# Side-chain swaps in a minibinder against a HIRAN domain-containing protein

The target is a HIRAN domain-containing protein from Micrococcaceae.

Target sequence: MKSYRAGYVSAESAKEHLVPGPDGRPPLRLVSSNNGLDLALPSGQLVDYKTLALRHFSIFAFRVVGTGYYDDEDKPRRFRNGQRLGILREPGNEYDPNAVALTAGRPAAKIGYVNKQRAKWVAEMLDSGQELSAIVIQTKSSPRALITTPEMLEYLQRD

Starting binder sequence: MTEEELYDDLLDAMEVFYVQGFSPKKIAELAFKELLKDSGFKNYEIFKKIHKKALKYFLKEVKNE

Folding the sequences together gives this model.
Amino acid sequence: MKSYRAGYVSAESAKEHLVPGPDGRPPLRLVSSNNGLDLALPSGQLVDYKTLALRHFSIFAFRVVGTGYYDDEDKPRRFRNGQRLGILREPGNEYDPNAVALTAGRPAAKIGYVNKQRAKWVAEMLDSGQELSAIVIQTKSSPRALITTPEMLEYLQRD
Amino acid sequence: MTEEELYDDLLDAMEVFYVQGFSPKKIAELAFKELLKDSGFKNYEIFKKIHKKALKYFLKEVKNE
């Protein structure tokens, strides 16, 4: 109760639930919840985005940083769950050569960055030629996004 | 920085160090040092509590690997 979350698989058992099917895909779907978008098993149990085994399927959650209101003529940026984000690698960034920017809107405008702790890893995947897609999964005080391959994202969003 | 943001970033740091091949003891030490420096979080007692919480969660994940 106080020490664990109802509806989520335990950290100890998470790997046992994430067995790839015949197609190599995890038995997961994105579903709407009170927290935004969550990963659900067929049983309806949820899998925490920090579950280490998710890395085997190229599924990563990260905090979107550097966000804030731009106090100019434009409207403040707002995030919506399920919103697709563009990914813009910034190897020439003066402050961090691993910087990975996130974009949204038309025309596309920078809205934030992958958090520092995750950025090097994401940058390495992008620099190796790995194609990635991102969507917003939580919009509260600390927006979070999911990043994965385009194929995995399409799979997770299936009916 | 909020406690939730600190927890989130600590878990990310721990996973990254794990992927780099560090031992659980070293992961705990490196994540502590990095986020203590980088987070700007002022309350050391709360920082220690959040780090302990994140490490406990992370070590359960590692044990399942």

All structures here are predicted, and each swap's effect on binding is computed from them rather than measured.

## 1. E65Q

E65Q, at the binder's C-terminal tip, has essentially no predicted effect. Replacing the carboxylate with an amide removes a salt bridge to target R55, but Q65 still rests against target L52 and keeps its backbone hydrogen bond to target K15. Binder E15 takes over the pairing with R55, which may offset the loss. The starting sequence remains the best design so far.

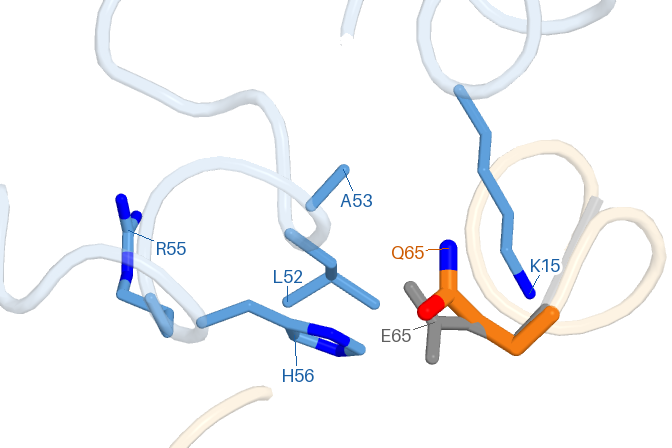
E65Q near target K15, L52 and R55, with the old side chain in gray, the new one in orange and target residues in blue. These views use one predicted model apiece and draw its polar contacts as dashes; only those that persist from model to model count as bonds in the text.

## 2. E61W

The calculation is indifferent to E61W, in the binder's third helix. The glutamate lies against target A11, T51 and L52 and hydrogen-bonds to the L52 backbone. Tryptophan gives up that bond, but covers the same residues and reaches target D48 as well. The extra contact surface plausibly makes up for the polar interaction. E61 is retained.

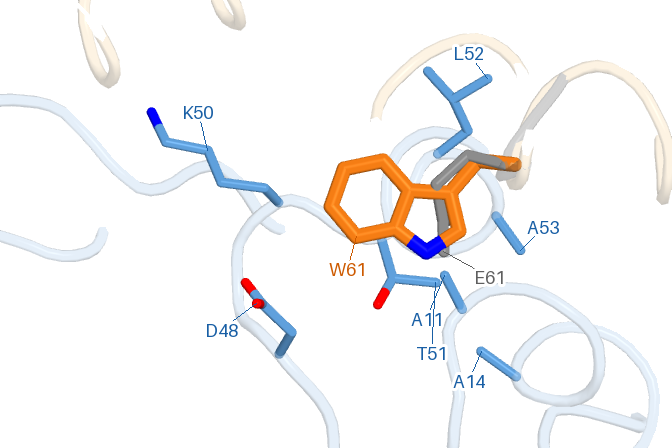
E61W with target A11, D48, T51 and L52.

## 3. D8E

D8E, in the first helix, is favored by the calculation. The aspartate forms salt bridges with target K50 and R144. Glutamate, one methylene longer, keeps the R144 bridge and packs against K50 instead of pairing with its charge, while binder E5 loses touch with target S142. The longer acid may sit more comfortably between these basic residues, though the contacts show no obvious gain. This mutant becomes the best design so far.

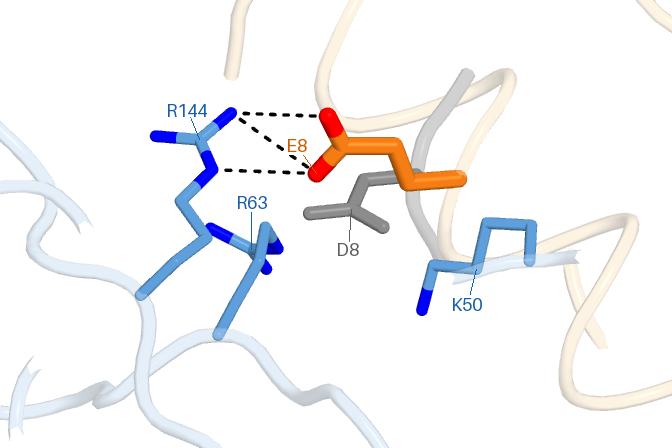
D8E among target K50, R63 and R144.

## 4. L11M+Y18F

The predicted effect of L11M+Y18F, both in the first helix, is strongly negative. M11 leans on target K50 much as leucine does. F18, lacking the tyrosine hydroxyl, has no lasting contact with the target, whereas Y18 lies against target L52. Elsewhere, binder D12 stops packing on target R118, and the salt bridge to target R55 passes from binder E65 to E15. The lost L52 contact is a possible cause, but the two swaps cannot be judged separately. Both are dropped.

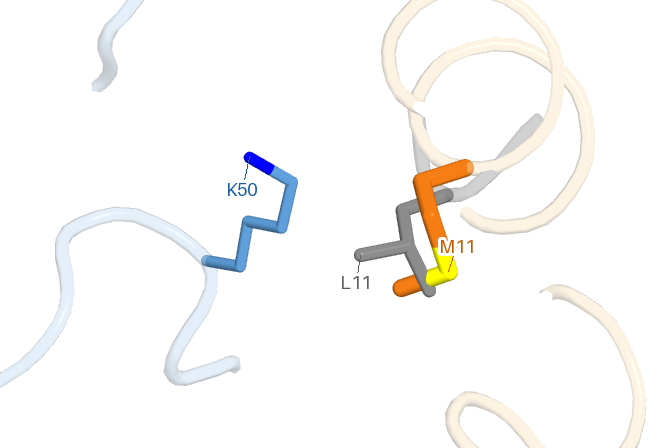
L11M beside target K50.

## 5. F58Y

Adding a hydroxyl to the third helix with F58Y is strongly disfavored by the calculation. Either ring touches target L52, so the visible changes lie around it: binder Y18 comes off L52, and binder Y57 and E61 come off target A11. New polar contacts, from binder E15 to target R55 and binder E65 to target H56, do not compensate. One inference is that the hydroxyl fits poorly in this nonpolar cluster and displaces its neighbors. F58 stays.

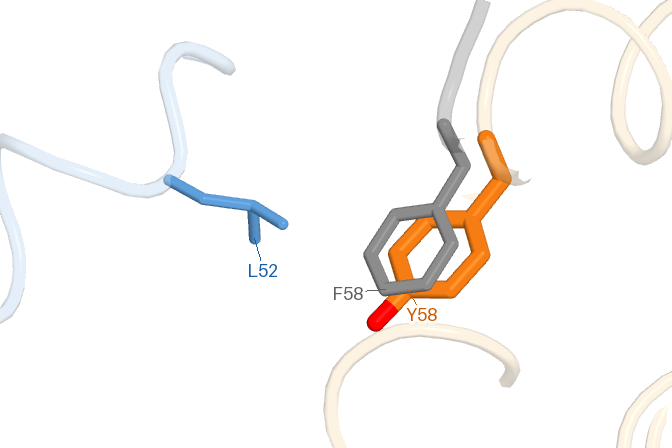
F58Y next to target L52.

## 6. A13I

For A13I, in the first helix, the predicted effect is negative. Alanine and isoleucine both touch target Q117, and nothing else is gained or lost, so the contacts do not explain the result. A bulky, β-branched residue may suit this helical position less well than alanine. The swap is discarded.

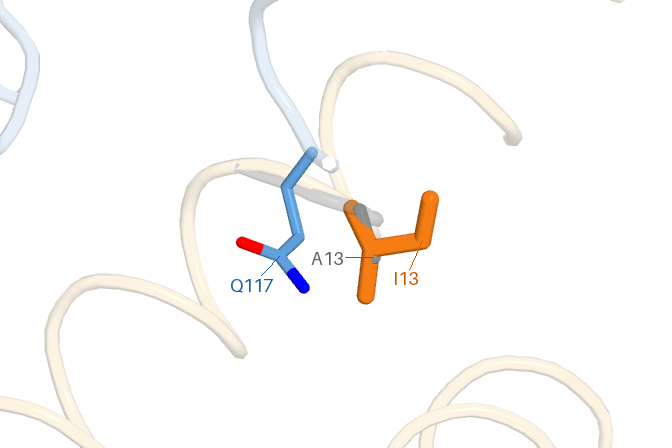
A13I against target Q117.

## 7. Y57R

Y57R, in the third helix, has a positive predicted effect. The tyrosine touches only target A11. Arginine preserves that contact, lies along target K50, donates a hydrogen bond to the K50 backbone and forms a salt bridge with target D48. Binder Y18 also gains contact with target R55.

Although much of this target surface is basic, D48 and a backbone carbonyl offer a local site for a cation. Arginine's long stem and guanidinium tip appear well matched to it. R57 joins E8 in the best design so far.

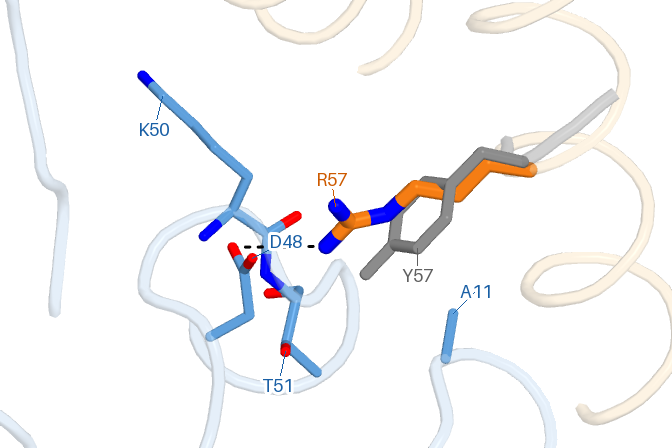
Y57R with target A11, D48, K50 and T51.

## 8. E15Q

E15Q, midway along the first helix, comes out neutral in the calculation. The glutamate forms a salt bridge with target R118 and packs against target L52, R55 and W121. Glutamine keeps the L52 contact and hydrogen-bonds to R118 and to the backbone of target K50, but leaves R55 and W121. Binder Y18, F58 and E65 also lose contacts, with target R55, L52 and K15 respectively. The amide's hydrogen bonds may balance these losses, which suggests that charge is not essential here. E15 is kept.

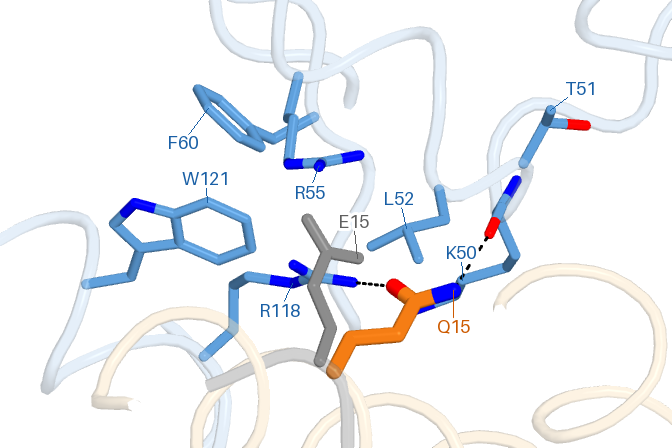
E15Q among target K50, L52, R55, R118 and W121.

## 9. E61V

The calculation strongly disfavors E61V in the third helix. Valine still touches target A11 and L52 but cannot hydrogen-bond to the L52 backbone, and binder E15 and Y18 both lose contact with target R55. The missing bond is unlikely to be the whole reason, since tryptophan lacks it too and is tolerated in mutant 2. More plausibly, short, branched valine offers neither glutamate's polar reach nor tryptophan's broad surface. The best design so far is unchanged.

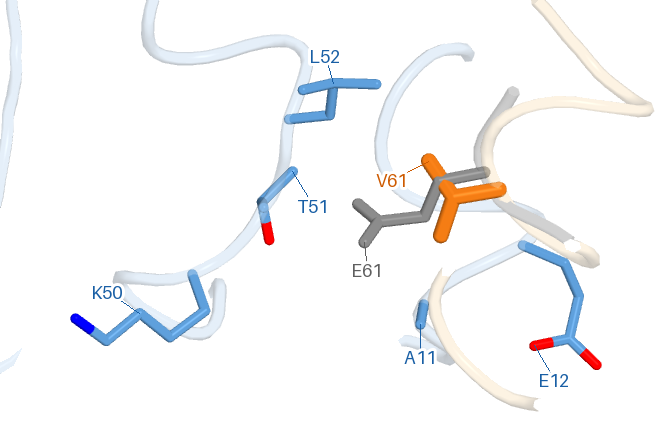
E61V near target A11, T51 and L52.

## 10. E5Y+D12H

E5Y+D12H replaces two acids in the first helix, and its predicted effect is strongly negative. The mutant cannot be placed on the target with confidence, so only the old contacts can be read. Binder E5 pairs with target R63, while binder D12 bridges target K50 and R118 and hydrogen-bonds to target N115. Removing both carboxylates probably spoils the charge match with this basic patch, although each swap's share is unknown. Neither is carried forward.

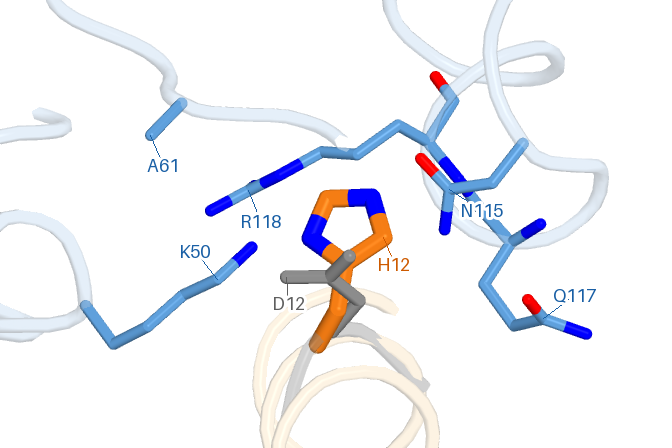
D12H near target K50, N115 and R118, with the mutant overlaid on the earlier design's pose.

## 11. E4L+E34I

E4L+E34I, in the first and second helices respectively, is heavily disfavored by the calculation. Binder E4 has a salt bridge with target K140, and binder E34 only grazes target Q117. Neither hydrophobic replacement finds a stable partner. The binder shifts on the target, breaking the bridge from its E5 to target R63 and the packing of its D12 on R118 and its E15 on W121. These outlying acids may help orient the binder on a positive surface, but their roles are not separated here. Both glutamates stay.

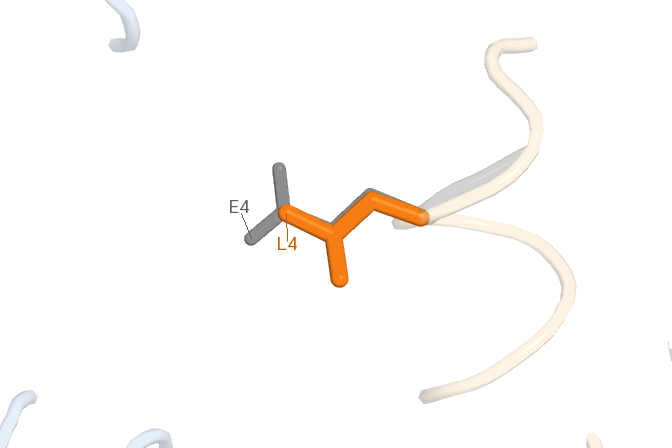
E4L, with the old binder overlaid on the new pose and no target residue near enough to be drawn.

## 12. N64Y

With N64Y, at the end of the third helix, the prediction is essentially unchanged. The asparagine hydrogen-bonds to the backbone of target E12, and its own backbone bonds to target K15. Tyrosine trades both for packing against E12. Ring contact seems an even exchange at this edge of the interface, and N64 is retained.

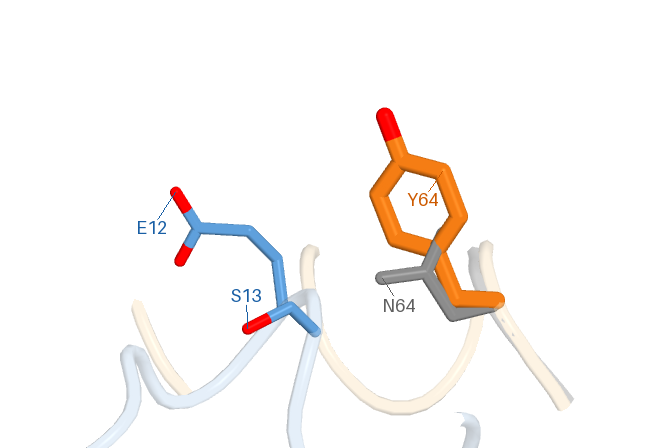
N64Y beside target E12 and S13.

## 13. E65D

Shortening the terminal acid with E65D makes no real difference to the calculation. Aspartate keeps the salt bridge to target R55 and the backbone hydrogen bond to target K15, but no longer reaches target L52. Binder E15 also stops packing on R55. Together with mutant 1, this suggests that the terminus is flexible about both length and charge. E65 stays.

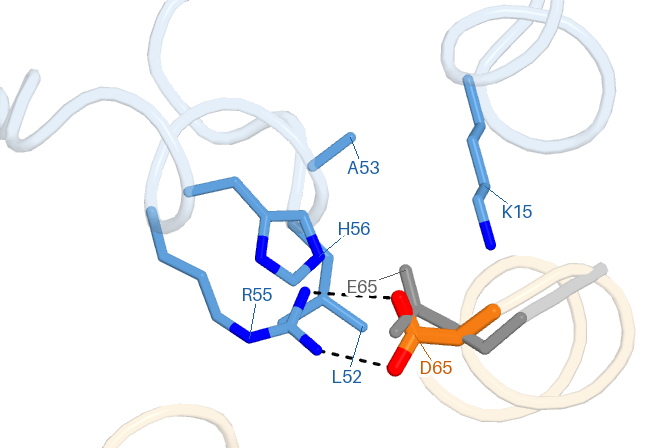
E65D near target K15, L52 and R55.

## 14. E8D+N64E

The predicted effect is negative for E8D+N64E, which alters the first and third helices. D8 makes the same contacts as E8, with target K50 and R144. E64 packs on target E12 and keeps its backbone bond to target K15, but loses the hydrogen bond to the E12 backbone and brings a negative charge close to target E16. Binder D12, E15 and E65 also shed contacts, with target R118, R55 and K15 respectively.

Repulsion from E16 could contribute, and so could undoing the swap favored in mutant 3. The pair is not adopted.

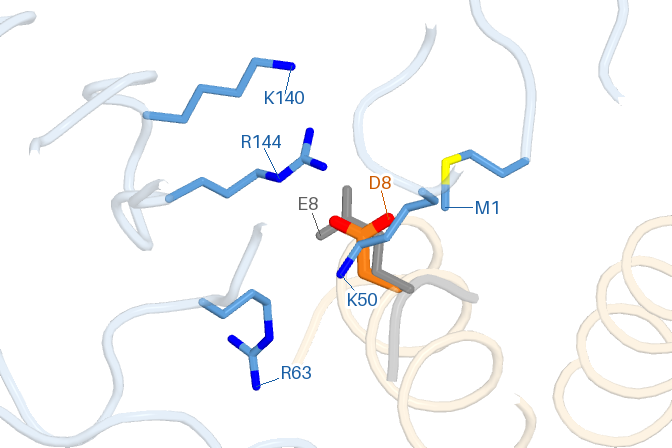
E8D among target K50, R63, K140 and R144.

## 15. E5I+D9T

The calculation comes down strongly against E5I+D9T, a pair one turn apart in the first helix. No reliable binding pose emerges. In the best design so far, both acids form salt bridges with target R63, and binder D9 also hydrogen-bonds to target N115 and touches target Q117. Uncharged, β-branched replacements would leave R63 without either partner and may also weaken the helix. As in mutant 10, the cost belongs to the pair, and both swaps are dropped.

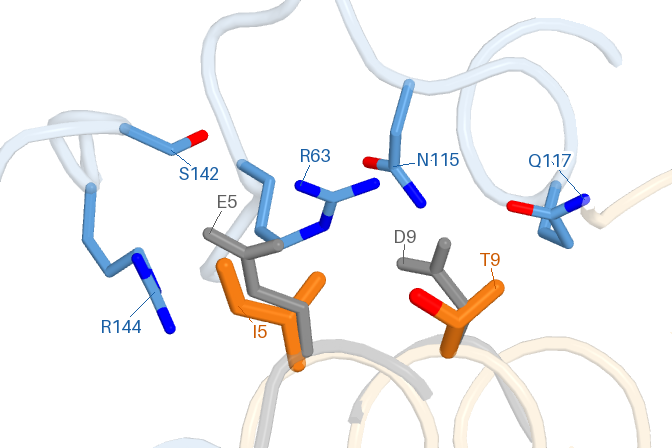
E5I+D9T near target R63, N115, Q117 and R144, with the mutant overlaid on the earlier design's pose.

## 16. E5D+V16W

E5D+V16W, both in the first helix, is favored by the calculation. D5 keeps the packing and salt bridge with target R63 and adds a bridge to target R144. Valine at position 16 touches only target K120, whereas tryptophan spans K120 and W121. Binder D12 gains contact with target Q117, and binder Y18 leaves target R55.

Both swaps make chemical sense: the shorter acid engages two arginines, and the indole covers a lysine stem and an aromatic ring. Neither is tested alone, so they share the credit and enter the best design so far together.

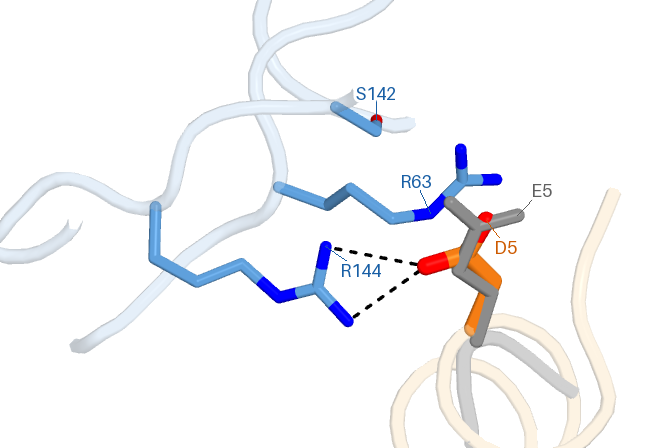
E5D with target R63, S142 and R144.

## 17. D9Y

D9Y, in the first helix, has a negative predicted effect. Tyrosine packs against and hydrogen-bonds to target Q117, but forfeits the aspartate's salt bridge with target R63 and hydrogen bond to target N115. Binder D12 gains packing on target K50, while binder E4 loses its bridge to target K140 and binder L35 leaves Q117. This single swap suggests that a compact carboxylate serves the site better than a ring. D9 stays.

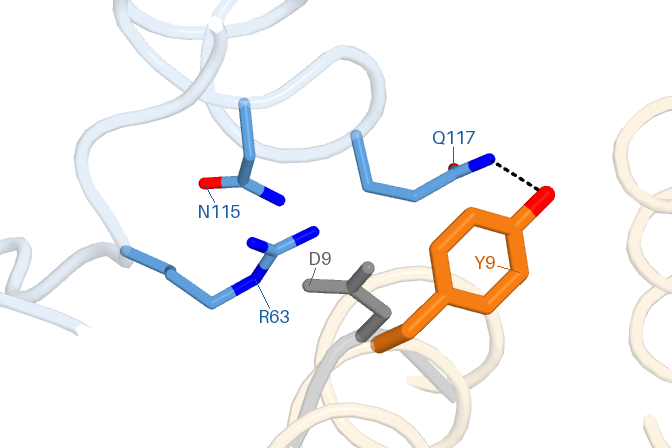
D9Y among target R63, N115 and Q117.

## The overall best design

Mutant 16 is the best overall, carrying E5D+D8E+V16W+Y57R relative to the start. The calculation favors it over the starting design by a wide margin and models its interface with confidence.

Final binder sequence: MTEEDLYEDLLDAMEWFYVQGFSPKKIAELAFKELLKDSGFKNYEIFKKIHKKALKRFLKEVKNE

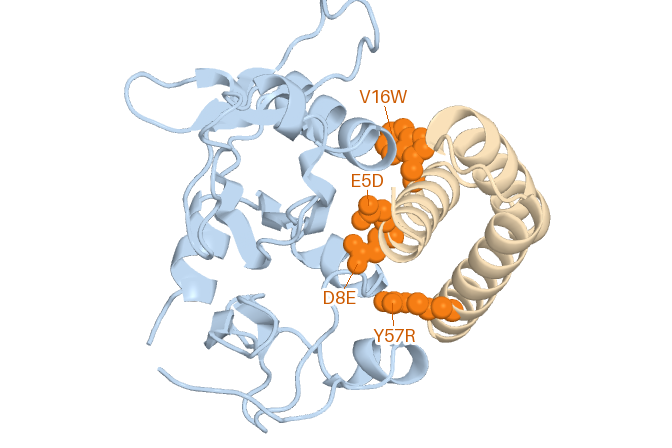
The final complex, with the target in pale blue, the binder in pale orange and side chains that differ from the start as orange spheres.

## What this target wants from a binder

The predictions favor an acidic face on the binder's first helix. Binder D5, E8, D9 and D12 meet target R63, R144, K50 and R118, with D9 and D12 also bonding to target N115. Glutamate is preferred to aspartate at position 8, and aspartate to tyrosine at position 9. Binder E4, E34 and D38 extend the charge match to target K140, K120 and K116. Every mutant that removes two acids is strongly disfavored.

Beside this charged patch, the favored design covers target K120 and W121 with binder W16, supported by V19 on W121, and surrounds target L52 with binder E15, Y18, F58 and E61. Arginine is favored at binder position 57, where it reaches target D48 and the K50 backbone. Position 61 accepts glutamate or tryptophan, while position 15 tolerates glutamine, 64 tyrosine, and 65 glutamine or aspartate.

The calculations argue against isoleucine at binder position 13, tyrosine at 58 and valine at 61. L11M+Y18F is also best avoided, and an acid at 64, near target E16, is suspect, though that evidence comes only from paired swaps.